Interviewer: How does an antibody grip a surface where acidic side chains, which are costly to strip of water, lie beside a hydrophobic patch? That is the problem at this site on Rhodococcus phenyloxazoline synthase MbtB.

The target sequence is MSSAPSTVPTRDRIRADVADVLDVPVTEIDDDANLLDEGMDSVRVMALVERWRADGVQVDLVDLVGEPTLDAWFEVTAAR

The starting antibody Fv is VH: QVQLVQSGAEVKKPGASVKVSCKASGYTFTRHPINWVRQAPGQGLEWMGWILPRHGRTNYAQKVQGRVTMTADTSTSTAYMDLRSLRSDDTAVYYCARIGWGLSKKYEDDFGVWGQGTTVTVSS VL: DIVMTQTPLSLSVTPGQPASISCKSSQSNEIDILFTRYYWYLQKPGQPPQLLIYEISNRFSGVPDRFSGSGSGTDFTLKISRVEAEDVGIYYCMQRLNGQLTFGQGTKVEIK

Backbone model:
């Protein structure tokens, strides 16, 4: 019995999830914005990792730490 | 280029409040936090908090939580720090600053800028 | 609460000699350590602080290459390869974590 394939997130899904944990409108976060300046913190990143892993996205915390921008996170999550 | 220009010196009595302004120019005011840092005479730097003007999100240092309110007026590109219930140990120079970090080397000139400081003296 | 401990608190340096300042963070959470960012500032007499080093080892624009930063985990060092008269002032390390910023106590550097 084969497992279901991993879900590939859309870039709009990643933007929406990030905006949601930051409690801001998605239109107010630029893809190149420094998310630490937007209020991103370790607790919120862990919540995103848990959410995305629950949906079958292959992502680890350390992959998100180095460059906390949507642009970088699109690559890490393989979002299309 | 990027500038932060603060309001002038203030003398206050204990129990009063003070509101220091910080006018920003030379960058997109809404996209970057304004930090407030104070320095008592002969003492080190003490971070008080920051505000991100686009969202109004604030983070305050625990020591001043409950006594400080930081606001921003995006129409005038001006940040404000309001400190209430003043005590003599609130006597300090108060700085506003862009305290960023270098993810975006393209915009490196847009961080590391400090205001000139505002001296607040609290005495009876 | 996080404490940033600088060592030494005061240095008296002969011009042209090296100086080294250590900074230790009291942060112990391994996940939070991954998200922590470290900075070095110089406050010259009568001036606001100025940024020297961001993200451990990156020199800010215009900072002379005699300044270098290094470190990992919770232990960080600022080095000045040859101290000059213009380097006099108070040096602060600072950490940023989870929307909170914490300065060290400062290290006063003087020329003897």
């Amino acid at each position: 019995m084969s497992s279901a394939p991993s879900t590939v997130p859309t870039r709009d899904r990643i933007r929406a999830d990030v905006a949601d944990v930051l409690d801001v409108p998605v239109t107010e976060i630029d893809d190149d914005a420094n998310l630490l300046d937007e209020g991103m913190d370790s607790v919120r990143v862990m919540a995103l990792v848990e959410r995305w892993r629950a949906d079958g996205v292959q992502v680890d915390l350390v992959d998100l730490v180095g460059e906390p921008t949507l642009d970088a996170w699109f690559e890490v999550t393989a979002a299309r | 280029q990027v500038q932060l220009v603060q309001s002038g010196a203030e003398v206050k009595k204990p129990g009063a409040s003070v509101k220091v302004s910080c006018k920003a120019s030379g960058y997109t005011f809404t996209r970057h936090p304004i930090n407030w840092v104070r320095q008592a005479p002969g003492q080190g730097l003490e971070w008080m908090g920051w505000i991100l003007p686009r969202h109004g999100r604030t983070n305050y240092a625990q020591k001043v939580q409950g006594r400080v309110t930081m606001t921003a007026d995006t129409s005038t590109s001006t940040a404000y720090m309001d400190l209430r219930s003043l005590r003599s140990d609130d006597t300090a120079v108060y700085y506003c600053a862009r305290i960023g970090w270098g993810l975006s080397k393209k915009y490196e000139d847009d961080f590391g800028v400090w205001g000139q400081g505002t001296t607040v003296t609290v005495s009876s | 609460d996080i404490v940033m401990t600088q060592t030494p608190l005061s240095l008296s340096v002969t011009p042209g000699q090296p100086a080294s300042i250590s900074c230790k963070s009291s942060q112990s959470n391994e996940i939070d350590i991954l998200f922590t960012r470290y900075y070095w500032y110089l406050q010259k007499p009568g001036q606001p602080p100025q940024l020297l080093i961001y993200e451990i080892s990156n020199r800010f624009s215009g900072v002379p290459d005699r300044f270098s930063g290094s470190g990992s985990g919770t232990d960080f060092t600022l080095k000045i390869s040859r101290v000059e008269a213009e380097d006099v002032g108070i040096y602060y390390c600072m950490q940023r974590l989870n929307g909170q910023l914490t300065f060290g106590q400062g290290t006063k550097v003087e020329i003897k």

Designer: All structures and outcomes here are computed rather than measured, so real binding may differ. Numbering runs sequentially along each chain. Antibody residues are marked VH or VL, and unmarked residues belong to the target.

Interviewer: What happens with VH W101I and VL L34W?

Designer: Predicted affinity falls. In CDR-H3, VH Trp101 hydrogen-bonds to Asn34 and rests against Asn34, Leu36 and Pro68. Isoleucine reaches Asp37 but loses the bond and the Pro68 contact, which may explain the fall. In CDR-L1, VL Trp34 only grazes Val62 and Val65, as leucine does.

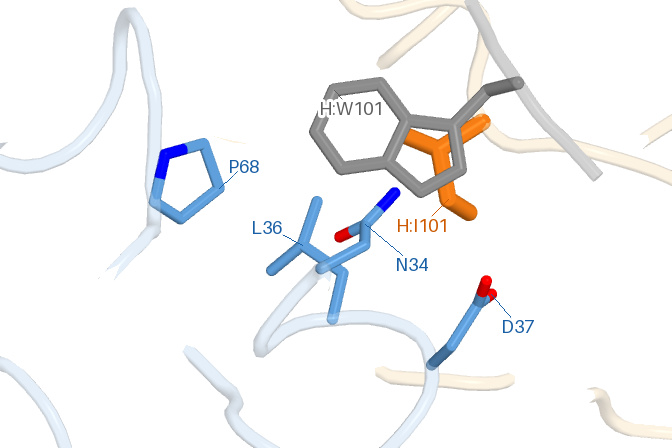
VH W101I near Asn34, Leu36, Asp37 and Pro68, with the old side chain gray, the new one orange and target residues blue. Here and below, any dashes link polar atoms that lie close in one sampled model; the text goes by what most predictions agree on, which may be fewer bonds.

Interviewer: And VH R54P with VL F35Y?

Designer: The calculation strongly disfavors it. In the parent sequence, VH Arg54 of CDR-H2 bonds to the Glu28 backbone, while VL Phe35 nestles among Ser42, Val45, Leu61 and Val65. The variant cannot be placed reliably on the target, so there are no new contacts to interpret.

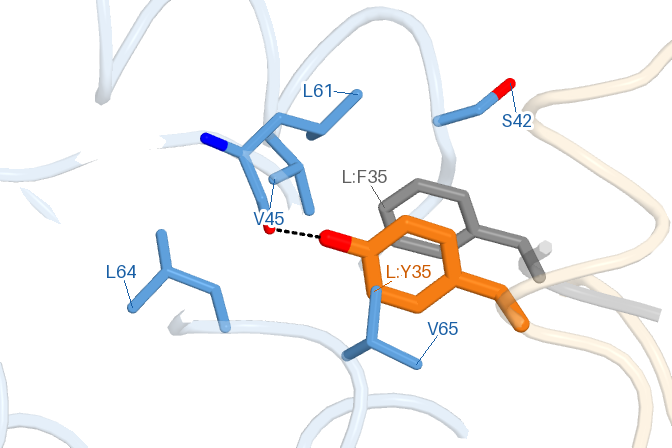
VL F35Y with Ser42, Val45, Leu61 and Val65.

Interviewer: What about VH L52K with VL L34I?

Designer: That is computed to be unfavorable. VH Leu52 lies against Glu38, and lysine makes a salt bridge there instead. VL Ile34 settles against Val65, and VH Tyr107 against Glu67. These apparent gains leave the result unexplained, though VH Asp110 now approaches Asp37 and may repel it.

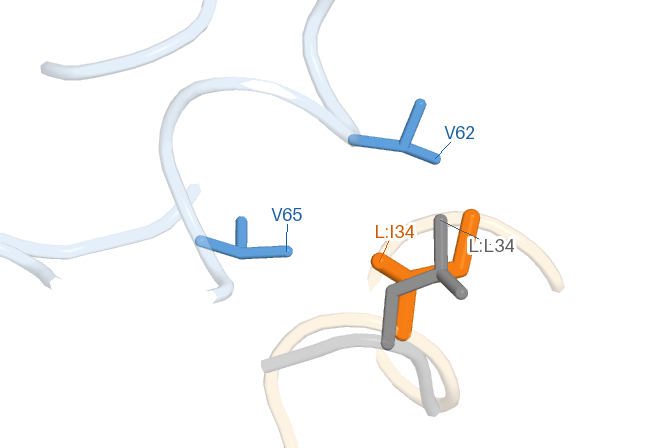
VL L34I beside Val62 and Val65.

Interviewer: How do VL L34P and VL N98S fare?

Designer: Predicted affinity drops. VL Asn98, in CDR-L3, touches Asp41 and hydrogen-bonds to the backbone and side chain of Ser42. The shorter serine hardly reaches either residue, a loss that probably outweighs proline's closer fit against Val65.

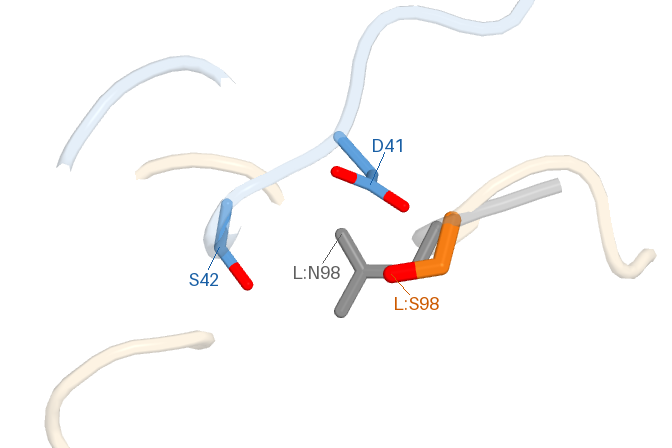
VL N98S beside Asp41 and Ser42.

Interviewer: And VH R31K with VL L34R?

Designer: Predicted affinity is essentially unchanged, and the parent sequence stays. VH Arg31, in CDR-H1, forms salt bridges with Asp30 and Asp32, whereas lysine merely brushes Asp30. VL Arg34 only skims Leu61 and Val65, so the contacts don't show why this loss is tolerated.

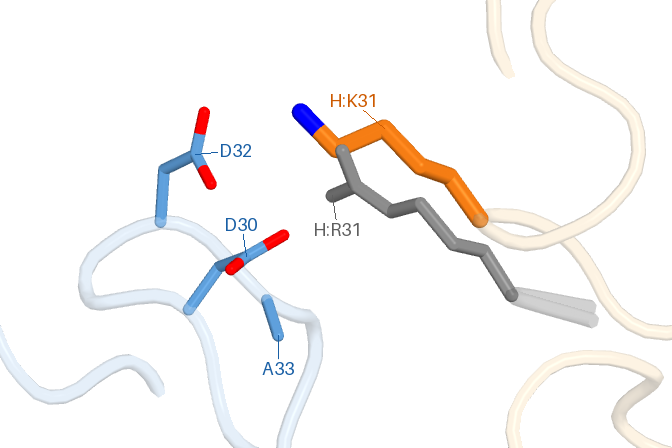
VH R31K near Asp30 and Asp32.

Interviewer: What comes of VH W50N with VL L34S?

Designer: Predicted affinity rises, and this variant becomes the parent sequence. VH Trp50, in CDR-H2, grazes Asp37 and Gly39, while asparagine makes no lasting contact. VL Ser34 stays peripheral, but VH Arg57 gains packing against Gly39. Removing bulk may let the loops settle, though neither edit can be credited alone.

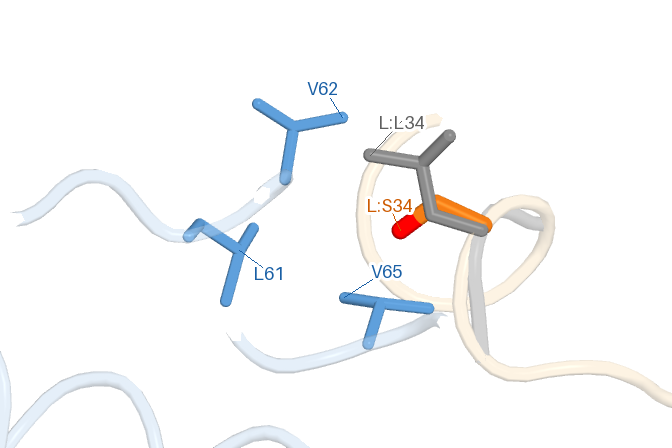
VL L34S near Leu61, Val62 and Val65.

Interviewer: What about VH R57Y with VH Y107F?

Designer: Predicted affinity falls sharply. VH Arg57, in CDR-H2, hydrogen-bonds to the backbones of Leu22 and Glu38. Tyrosine instead bonds to the Asp23 backbone and leans on Val24. In the current parent sequence, VH Tyr107 of CDR-H3 touches Asp32 and bonds to Glu67, while phenylalanine, lacking the hydroxyl, rests on Thr69. Either change could be responsible.

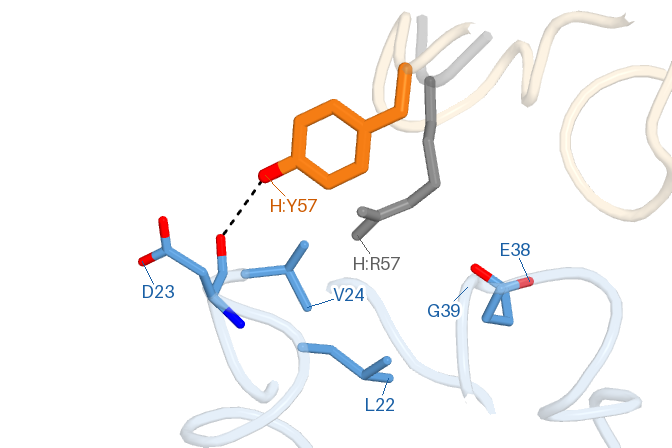
VH R57Y among Leu22, Asp23, Val24 and Glu38.

Interviewer: And VH R54H with VL S34T?

Designer: This is strongly disfavored by the calculation. Histidine keeps the Glu28 backbone bond, but loses arginine's packing there and the salt bridge it now makes with Asp30. Being shorter and mostly neutral, it plausibly suits this acidic loop less well. VL Thr34 meets Val65 and may also contribute.

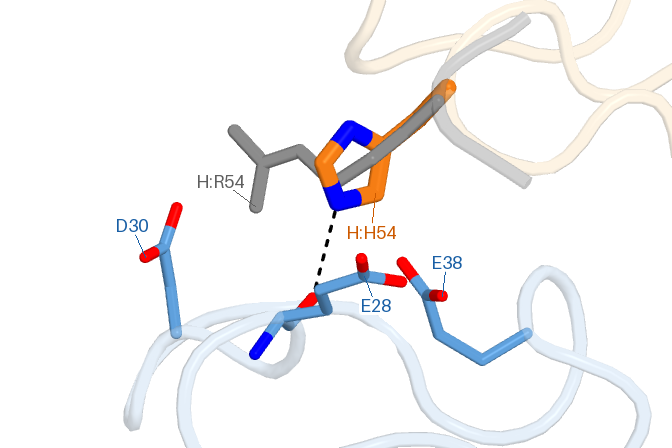
VH R54H near Glu28, Asp30 and Glu38.

Interviewer: How about VH R31E with VH Y107K?

Designer: The pair is computed to be unfavorable. Glutamate replaces the salt bridges to Asp30 and Asp32 with a negative charge near Asp30, presumably a repulsive one. VH Lys107 loses tyrosine's contacts. A new bridge from VH Lys106 to Asp32 apparently fails to compensate.

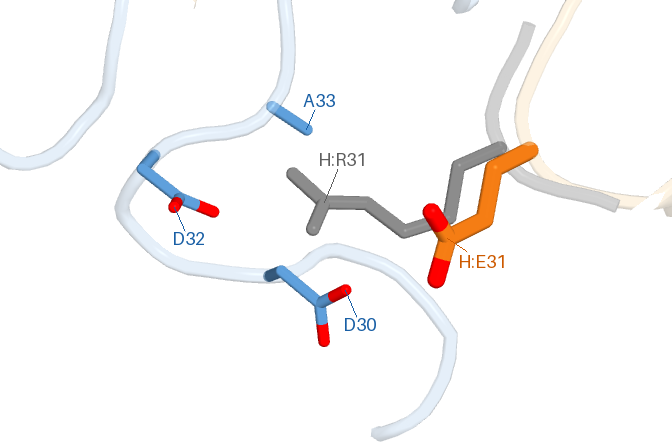
VH R31E near Asp30 and Asp32.

Interviewer: What do VH L52G and VH W101F do?

Designer: They lower predicted affinity. Phenylalanine preserves the packing against Asn34, Leu36 and Pro68, and its backbone bonds to Asn34. VH Leu103 also reaches Pro68. Glycine has no side chain to cover Glu38, making it the likelier cause.

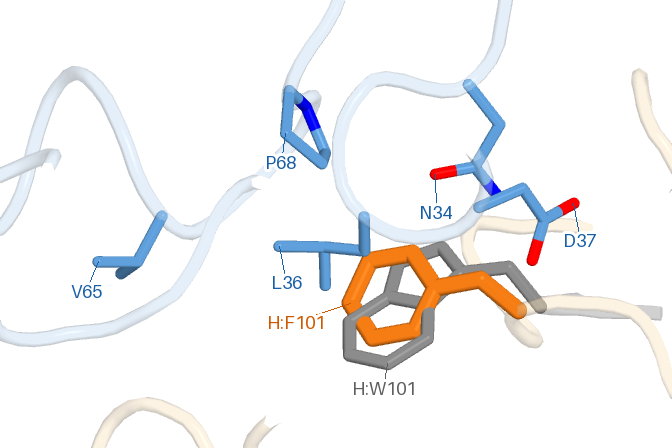
VH W101F with Asn34, Leu36 and Pro68.

Interviewer: And VH R57G with VH Y107F?

Designer: That is computed to be highly unfavorable. Glycine gives up all of arginine's contacts, and VH Phe107 lies against Asn34 and Thr69 without bonding to Glu67. VL Phe35 gains contact with Asp41, but the added packing seems a poor substitute for the lost hydrogen bonds.

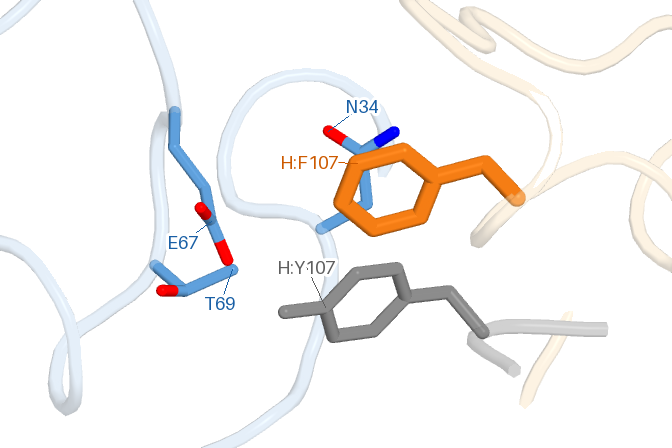
VH Y107F near Asn34, Glu67 and Thr69, with the old binder laid onto the new pose.

Interviewer: What about VH L52K with VH R57K?

Designer: Predicted affinity falls steeply. VH Lys52 still touches Glu38, but VH Lys57 bonds to the backbones of Leu22 and Asp23, leaving Glu38. VH Arg54 also loses its Asp30 bridge. This suggests that charge alone is insufficient, and that arginine's broad guanidinium group spans backbone oxygens that lysine cannot.

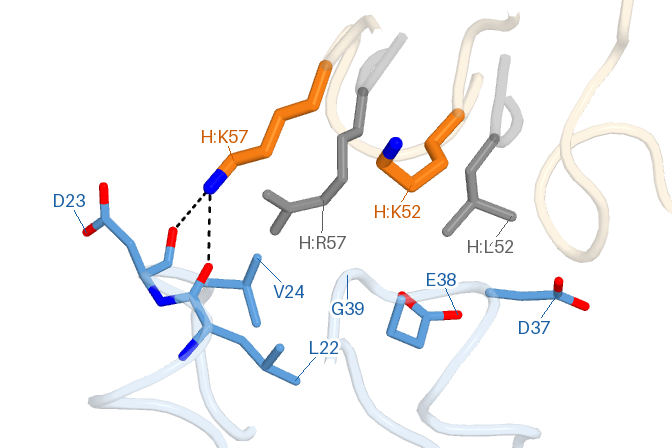
VH R57K and VH L52K near Leu22, Asp23 and Glu38.

Interviewer: How does VH R31Y with VH Y107L fare?

Designer: The calculation disfavors it heavily. VH Tyr31 scarcely reaches Asp30, and VH Leu107 has no stable partner. Both edits remove polar links to acidic residues, which probably matters more than the contact VL Phe35 gains with Asp41.

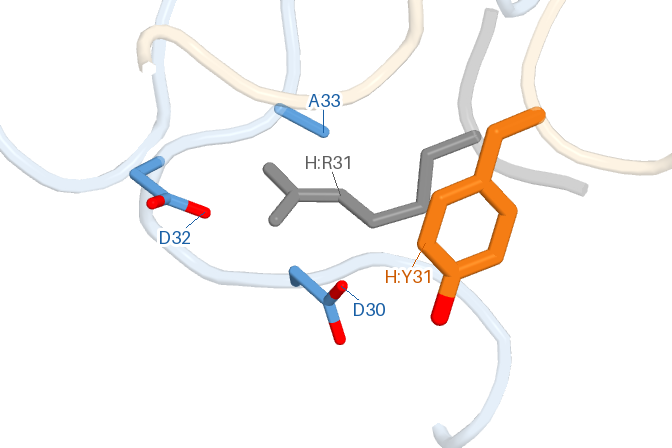
VH R31Y near Asp30 and Asp32.

Interviewer: And VH R54N with VL F35W?

Designer: Predicted affinity goes down. Tryptophan keeps phenylalanine's partners and adds Leu36, Pro68 and Trp73. Asparagine retains the Glu28 backbone bond but loses the packing there and the Asp30 bridge. The missing charge may dominate, or the larger ring may fit less comfortably than its contacts suggest.

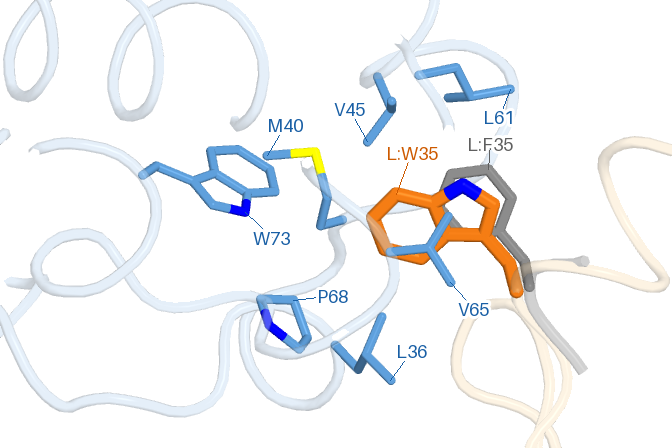
VL F35W among Leu36, Val45, Leu61, Val65, Pro68 and Trp73.

Interviewer: What happens with VH W101Q and VH G102N?

Designer: The calculation favors the pair, and both edits join the parent sequence. Glutamine gives up tryptophan's packing and bonds to Asn34 through its own backbone. VH Asn102, like glycine, has no persistent contact. However, VH Leu103 now meets Pro68 and Thr69, and VH Ser104 meets Asp32, so the benefit may come from CDR-H3 reseating itself.

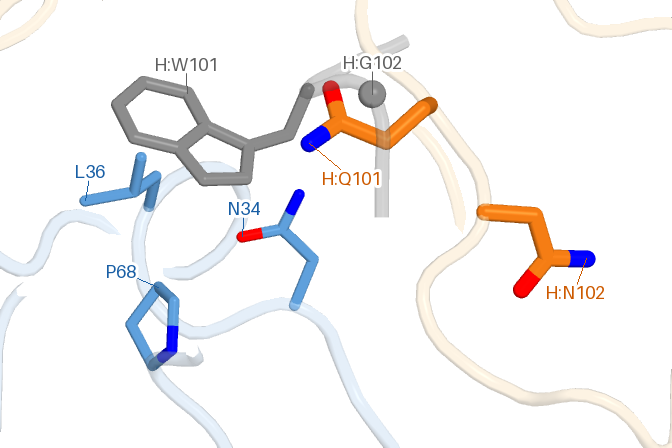
VH W101Q and VH G102N near Asn34, Leu36 and Pro68.

Interviewer: What about VL R37I with VL G99N?

Designer: This is computed to be favorable, and both edits are kept. In CDR-L1, isoleucine loses arginine's bond to the Val65 backbone and most of its contact with Leu36. In CDR-L3, VL Asn99 lies against Gly39 and bonds to its backbone, where glycine holds nothing. The VH Gln101 side chain takes over the bond to Asn34, VH Ser104 trades Asp32 for a bond to Glu67, and VH Leu103 leaves Thr69. The new hydrogen bonds plausibly outweigh the losses.

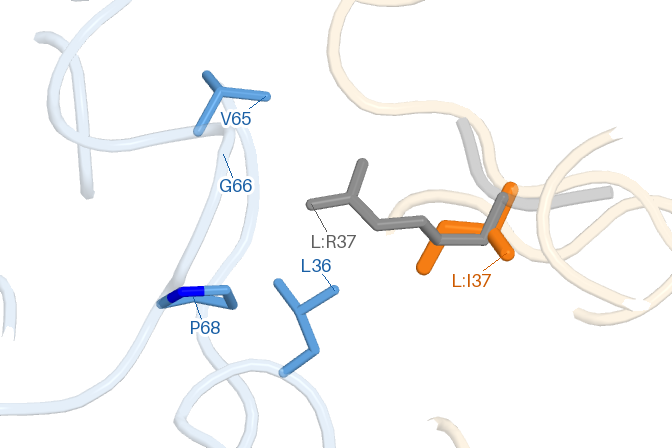
VL R37I near Leu36, Val65 and Pro68.

Interviewer: Which design is best overall?

Designer: The one combining VH W50N, W101Q and G102N with VL L34S, R37I and G99N. Its predicted affinity is far above that of the start, and its interface is modelled with confidence.

Its sequence is VH: QVQLVQSGAEVKKPGASVKVSCKASGYTFTRHPINWVRQAPGQGLEWMGNILPRHGRTNYAQKVQGRVTMTADTSTSTAYMDLRSLRSDDTAVYYCARIGQNLSKKYEDDFGVWGQGTTVTVSS VL: DIVMTQTPLSLSVTPGQPASISCKSSQSNEIDISFTIYYWYLQKPGQPPQLLIYEISNRFSGVPDRFSGSGSGTDFTLKISRVEAEDVGIYYCMQRLNNQLTFGQGTKVEIK

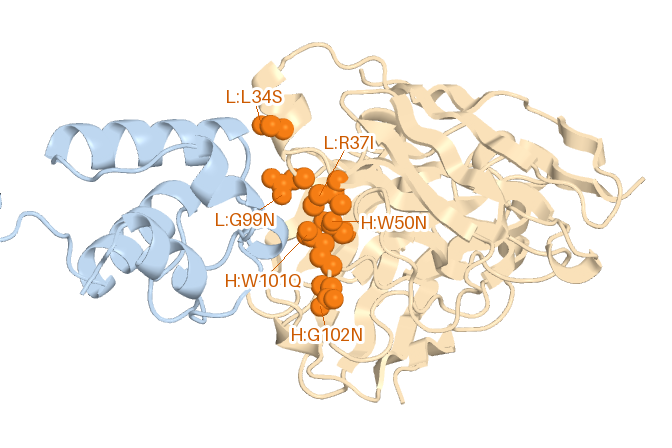
The whole final complex, with the target pale blue, the binder pale orange and side chains that differ from the start as orange spheres.

Interviewer: So what does this target want from a binder?

Designer: Because the edits come in pairs, individual preferences are inferences. The predictions favor arginine at VH 54 for Glu28 and Asp30, and at VH 57 for the Leu22 and Glu38 backbones. VH Arg31 pairs with Asp30 and Asp32, though a variant with lysine there holds level. VH Leu52 and VH His55 engage Glu38, and VL Arg96 pairs with Asp37.

Nonpolar VL Ile31 and VL Phe35 cover the patch around Leu61, while VH Leu103 covers Pro68. Neutral polar side chains supply hydrogen bonds: VH Gln101 to Asn34, VH Ser104 to Glu67, VL Asn98 to Ser42 and VL Asn99 to Gly39.

The predictions disfavor variants that replace VH Arg54 or VH Arg57, put an acid at VH 31 or shorten VL Asn98. The same holds for replacing VH Leu52, VL Phe35 or VH Tyr107, although that tyrosine is not among the final design's main contacts. Tryptophan is dispensable at VH 50 and VH 101, and overall the predictions favor well-placed charges and hydrogen bonds over added bulk.